Side-chain changes in a minibinder for an Oscillospiraceae methyltransferase

The starting design is a 68-residue minibinder that rests three helices against a methyltransferase from Oscillospiraceae, or possibly one domain of that enzyme. None of these binders has been made or assayed, and all structures and binding effects are predictions.

Target sequence: MHEESRDKIFVELFFPAGEKIYEARLPLDLRIHEITLLLSKLMEEIVPGSYKARGPAVLCDRKSGSIFSGVKTPRELGWKNGIQLLLL

Starting design: MSELADFPGLSPEERRELERILRIIRAELIEDYGEEQARRILRRLLAALRRYPRAFRIWFRAARRRYR

The predicted pose of the binder on its target:
């Protein structure tokens, strides 16, 4: 059995502070609130100082504007490779 | 709610539409997180969108399409 991605998914992420779209691989089986924390830490590495100035980050579907449920996983939400995300 | 939708450059129609969308989003957040946490998330969302106009344009275009 072949899966394009057994436990990870490719995403396109827009960080406003970074002012461009980044590609990342994210775990399909972590809850959204955990993924949002991971992304916040990545943002700090890309734009130093951004993490220390933030409160709780908000992860949105960039194509719909919807805020993802923090208790669900990408697999439960049906994410597909190339999903477009917005981290605010 | 009119205070929450106070973004520069919005027509009266766009402001009304934004207010409607934010009401829906607030209800969704309350279901997921409870009223107190939903309020914090919504405030954070709006603060970020006000700070970053490009992010607001991207987000609002998408939200208008979804919640029409």

Helix 1 of the binder lies along a target loop, touching Ile67, Ser69 and Gly70. Helix 2 covers the target's strand residues Val58 and Leu88, and the following loop meets target Pro16 and Ala17. Helix 3 runs from the target's Phe14 to its loop at Arg62 through Ser66. This design is our first baseline, and a mutant takes over only if its predicted binding is better.

We begin with p.Arg66Leu, in helix 3, which is predicted to bind worse than the baseline. The arginine lies against target Ser64 and Ser66 and hydrogen-bonds to the latter; with leucine, no reliable pose emerges. A purely hydrocarbon side chain is probably a poor partner for this polar patch.

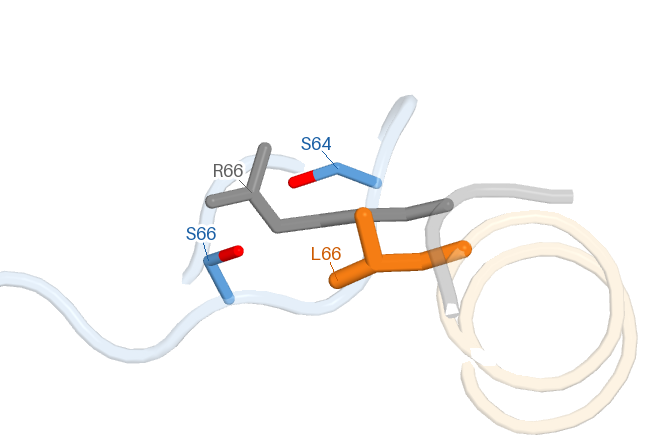
The p.Arg66Leu change beside target Ser64 and Ser66, with the old side chain in gray, the new one in orange and target residues in blue. Here and below, any dashes link polar atoms that lie close in one sampled model; the text counts only contacts that most of the models share.

One turn earlier in that helix, p.Ala62Ile is predicted to destabilize the complex severely. The alanine's methyl group sits against target Lys63 and Ser64, while the mutant cannot be placed with confidence. I suspect the helix runs too close to the loop to admit a branched side chain.

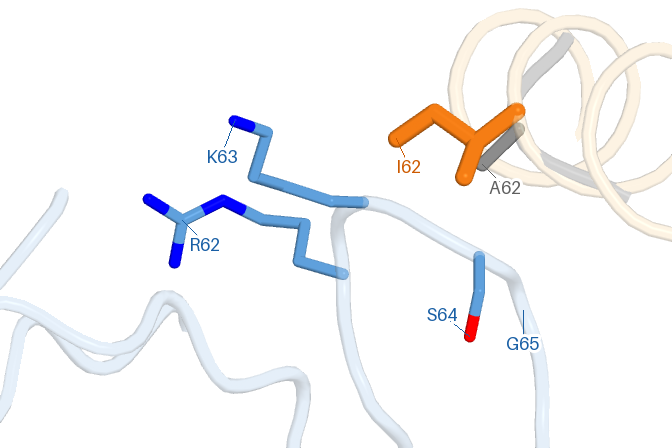
The p.Ala62Ile mutant laid onto the baseline pose, with target Arg62, Lys63, Ser64 and Gly65.

The binder carrying p.Ala55Ser, also in helix 3, shows a large loss of predicted affinity. Ala55 rests on target Pro16, and serine leaves the docking uncertain. The size difference is small, so the likelier trouble is a hydroxyl pressed against a nonpolar ring that cannot hydrogen-bond with it.

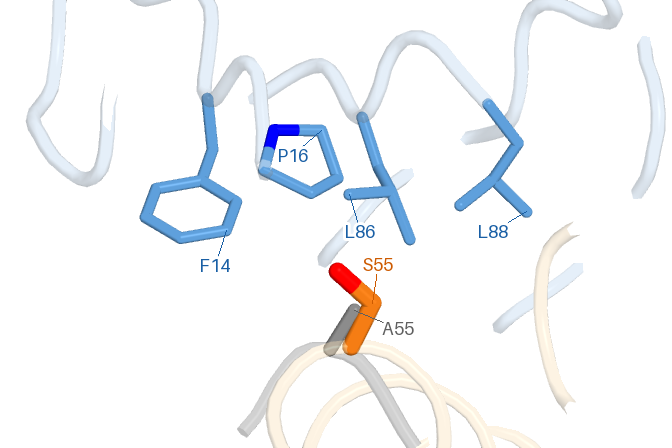
The p.Ala55Ser change with target Phe14, Pro16, Leu86 and Leu88.

With p.Ile58Thr, the modelled binder engages the target less tightly than the baseline. From helix 3, the isoleucine touches both Phe14 and Arg62 of the target, whereas threonine keeps only Arg62. Binder Arg44 picks up target Pro56, but that apparently does not repay the lost hydrophobic contact with the aromatic ring.

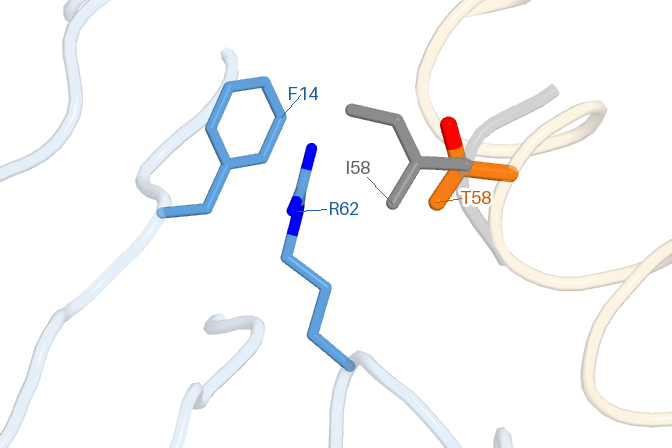
The p.Ile58Thr change with target Phe14 and Arg62.

With p.Ala62Phe, predicted affinity falls steeply. The alanine's fit against target Lys63 and Ser64 gives way to an unsettled pose. A flat ring seems no easier to house here than a branched chain.

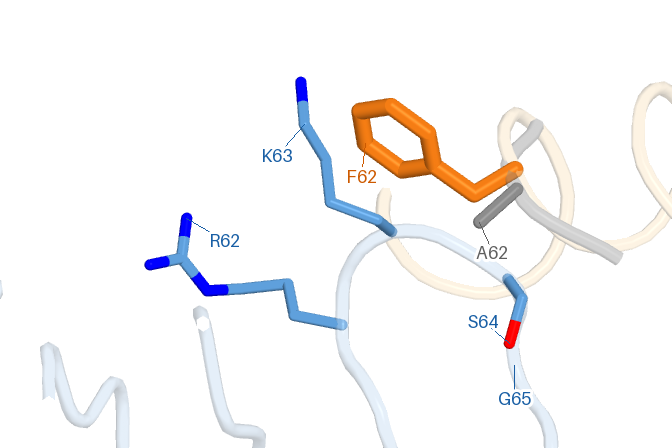
The p.Ala62Phe change beside the target loop from Arg62 to Gly65.

The p.Ala62Pro mutant is predicted to bind far worse than the baseline. No dependable arrangement replaces the contacts with target Lys63 and Ser64. Proline is compact but still larger than alanine, and its missing backbone NH may also disturb helix 3.

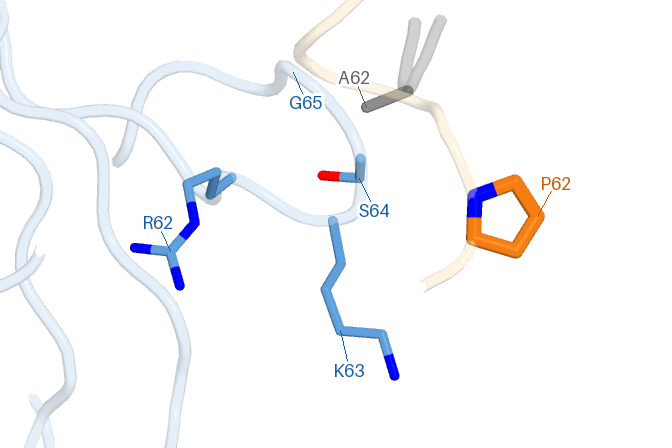
The p.Ala62Pro mutant superimposed on the baseline pose, with target Arg62 through Gly65.

In the binder loop between helices 2 and 3, p.Tyr52Met destabilizes the computed complex. Tyrosine covers target Pro16 and Ala17; methionine leaves both and touches target Leu88 instead. Aromatic rings stack well on proline, and a flexible chain presumably cannot supply the same broad face.

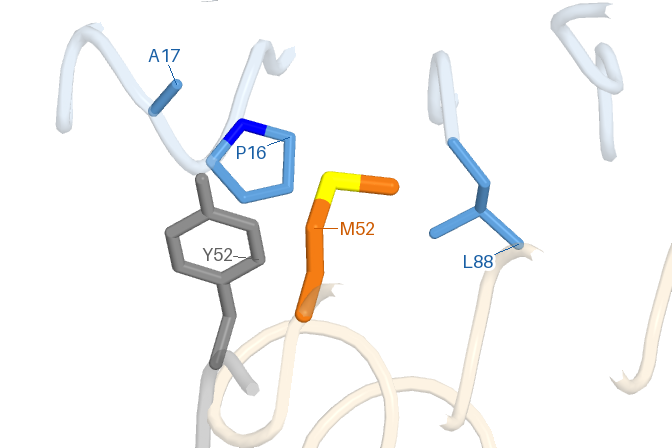
The p.Tyr52Met change with target Pro16, Ala17 and Leu88.

Compared with the baseline, p.Ala62Val brings a heavy loss of predicted affinity. Where alanine nestles against target Lys63 and Ser64, valine yields no trustworthy pose. Even two extra methyl groups appear to be too much.

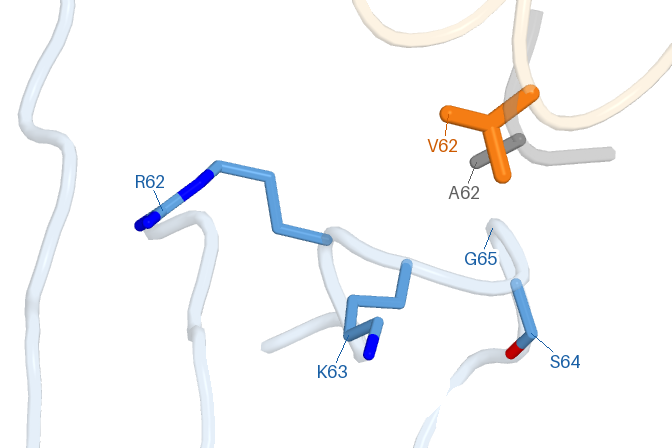
The p.Ala62Val change next to target Arg62, Lys63, Ser64 and Gly65.

The binder bearing p.Ala62His is expected to hold the target much less tightly. Histidine could in principle hydrogen-bond to the Lys63 and Ser64 stretch that alanine touches on the target, yet the binder finds no clear position. Polar and nonpolar replacements faring alike points to size as the problem.

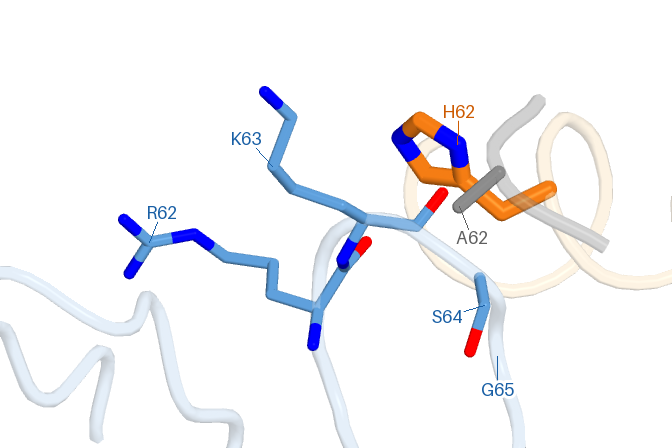
The p.Ala62His change facing target Arg62 through Gly65.

With p.Tyr52Arg, computed affinity drops sharply. The ring that covers target Pro16 and Ala17 is gone, and the pose becomes unreliable. Arginine probably shares methionine's lack of an aromatic face and adds a charge that this nonpolar patch cannot satisfy.

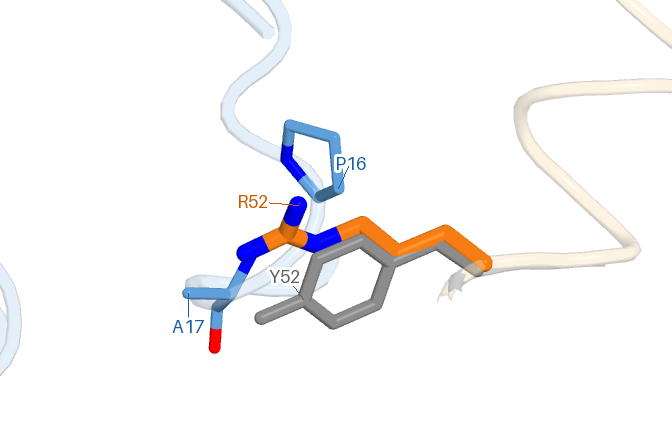
The p.Tyr52Arg mutant overlaid on the baseline pose, with target Pro16 and Ala17.

In helix 1, p.Tyr33Glu is predicted to bind better than the baseline. The tyrosine both leans on target Gly70 and hydrogen-bonds to its backbone; glutamate keeps only the hydrogen bond. Meanwhile, in helix 2, Ile41 gains target Ile67 and Arg44 gains target Ala57. My reading is that a carboxylate suits this loop and that losing the ring lets the binder settle closer. This mutant becomes the baseline.

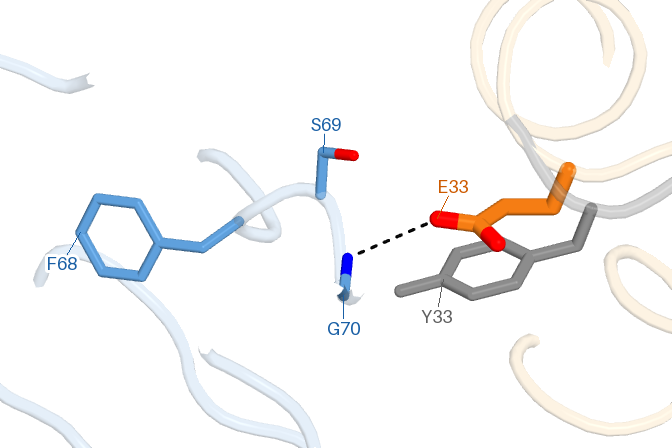
The p.Tyr33Glu change with target Phe68, Ser69 and Gly70.

Earlier in helix 1, p.Glu17Gln leaves the modelled complex about as stable as before. Neither side chain makes lasting contact with the target, so this charge seems to matter little. The baseline keeps Glu17.

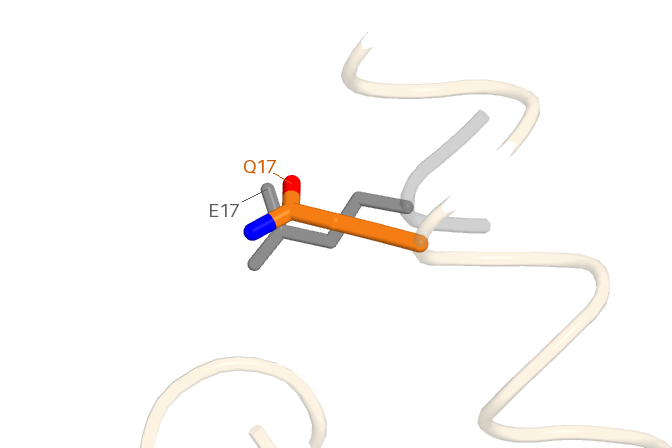
The p.Glu17Gln change, with no target residue near enough to draw.

The binder carrying p.Arg66His shows a gain in predicted affinity over the baseline. Histidine stays against target Ser64 but gives up the arginine's hydrogen bond to target Ser66. Binder Tyr67 now rests on that serine and binder Asp32 on target Ser69, although Arg44 loses target Ala57. So the hydrogen bond is dispensable, and with leucine in mind, I infer that the site prefers a polar residue. His66 joins Glu33 in the baseline.

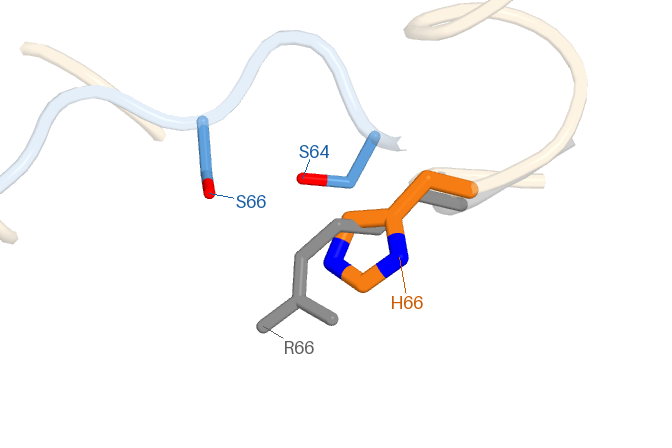
The p.Arg66His change beside target Ser64 and Ser66.

With p.Trp59His, in the middle of helix 3, the binder is predicted to engage the target far less tightly. Both rings touch target Gly65 and hydrogen-bond to its backbone, but only tryptophan reaches target Leu86. Binder Arg44 also loses a hydrogen bond to the backbone of target Arg54, and binder Tyr67 leaves target Ser66. The indole's large hydrophobic surface therefore seems to be needed as well as its hydrogen bond.

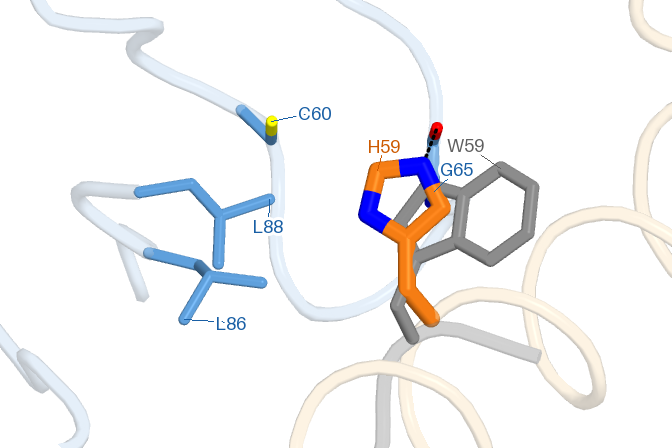
The p.Trp59His change with target Cys60, Gly65, Leu86 and Leu88.

With p.Ala62Leu, expected affinity falls a long way. Here a pose does emerge, with leucine touching target Arg62 instead of Lys63 and Ser64. Binder Arg51 hydrogen-bonds to the backbone of target Gly49, binder Arg54 forms a salt bridge with target Glu19, and Trp59 meets target Leu88. Against that, Tyr52 leaves target Pro16, Tyr67 leaves target Ser66, and Arg44 loses its bond to the backbone of target Arg54. It looks as though the extra bulk shifts the whole binder into a poorer fit.

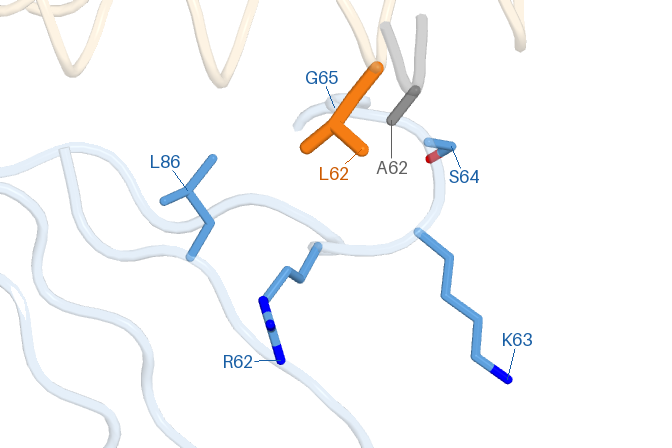
The p.Ala62Leu change with target Arg62 through Gly65 and Leu86.

The p.Arg26Phe mutant is predicted to bind about as well as the baseline. Neither residue at this helix 1 position touches the target consistently, which probably explains why such a drastic swap registers so little. Arg26 stays.

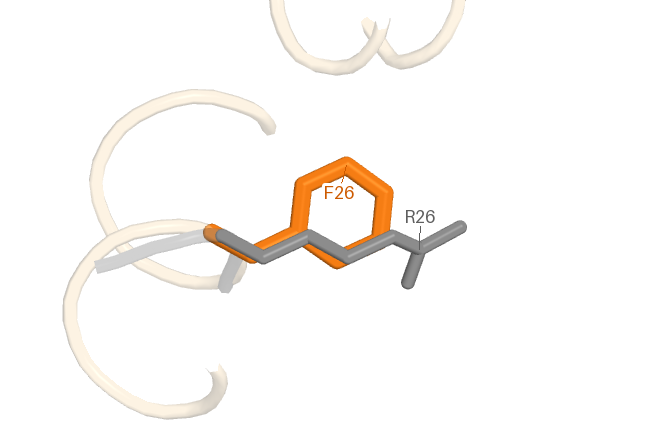
The p.Arg26Phe change, with no target residue within drawing range.

At the start of helix 3, p.Arg54Glu leaves the predicted stability of the complex essentially unchanged. The arginine lies on target Phe14, while glutamate has no persistent partner, and binder Arg51 comes to touch the target's own Arg54. Either the lost contact is worth little or the new one offsets it. The change is not kept.

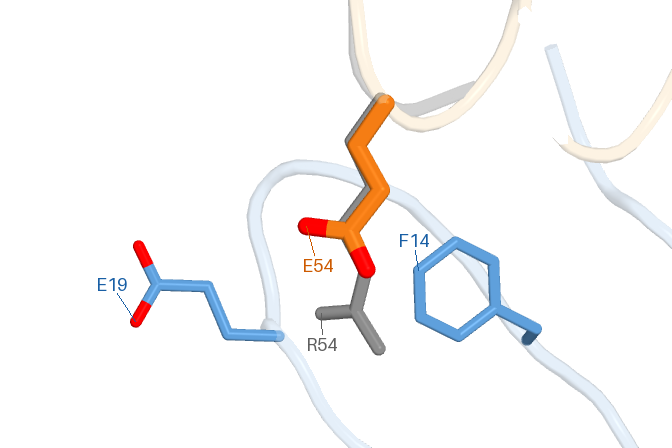
The p.Arg54Glu change with target Phe14 and Glu19.

In helix 1, p.Ile25Leu gives a gain in computed affinity. Both isomers touch target Ile67, so the visible differences lie elsewhere: binder Asp32 forms a salt bridge with target Lys72, Glu33 adds a hydrogen bond to target Ser69, and Leu45 meets target Leu88. Leucine branches farther from the backbone and is more at home in a helix, which may let these residues seat better. The change is carried forward.

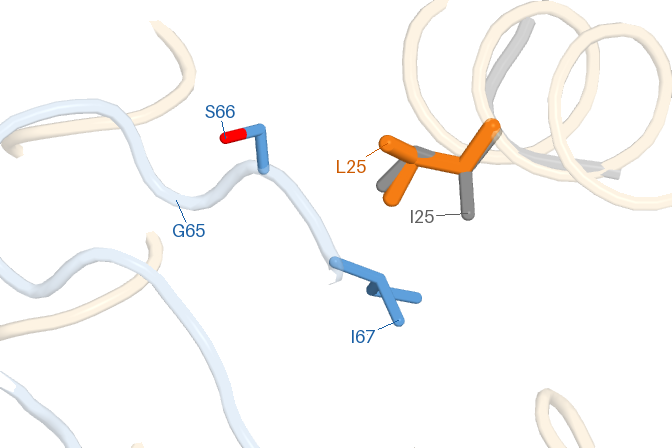
The p.Ile25Leu change with target Gly65, Ser66 and Ile67.

The best design overall combines p.Tyr33Glu, p.Arg66His and p.Ile25Leu. It is predicted to bind far better than the starting design, with a confidently modelled interface.

Final design: MSELADFPGLSPEERRELERILRILRAELIEDEGEEQARRILRRLLAALRRYPRAFRIWFRAARRHYR

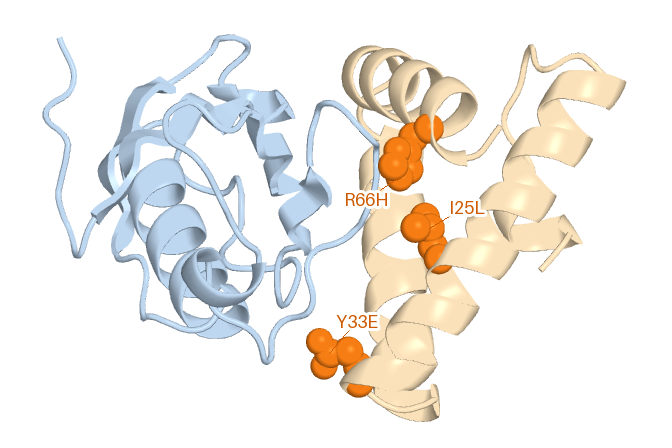
The whole final complex, with the target in pale blue, the binder in pale orange and side chains that differ from the start as orange spheres.

For this target, the predictions favor a hydrophobic center with closely matched side-chain sizes. On the binder, that means tryptophan at 59 to reach target Leu86 and bond to the Gly65 backbone, isoleucine at 58 against Phe14, and tyrosine at 52 with alanine at 55 against Pro16. Binder position 62 is best left as alanine, since every larger residue tried is heavily penalized. Leucine is preferred at 25, against target Ile67. Binder Leu29, Ile41, Leu45, Ala48 and Leu49 complete the cover over target Ile67, Val58 and Leu88, and Arg44 bonds to the target backbone, though none of these was varied.

Around that center, the predictions favor polar residues: binder Glu33 and the unvaried Asp32 facing target Ser69, Gly70 and Lys72, and binder His66 beside target Ser64. Binder positions 17, 26 and 54 tolerate the changes tried without benefit. What the models argue against is bulk at 62, a hydroxyl at 55, smaller polar residues at 58 or 59, loss of the ring at 52, and leucine at 66.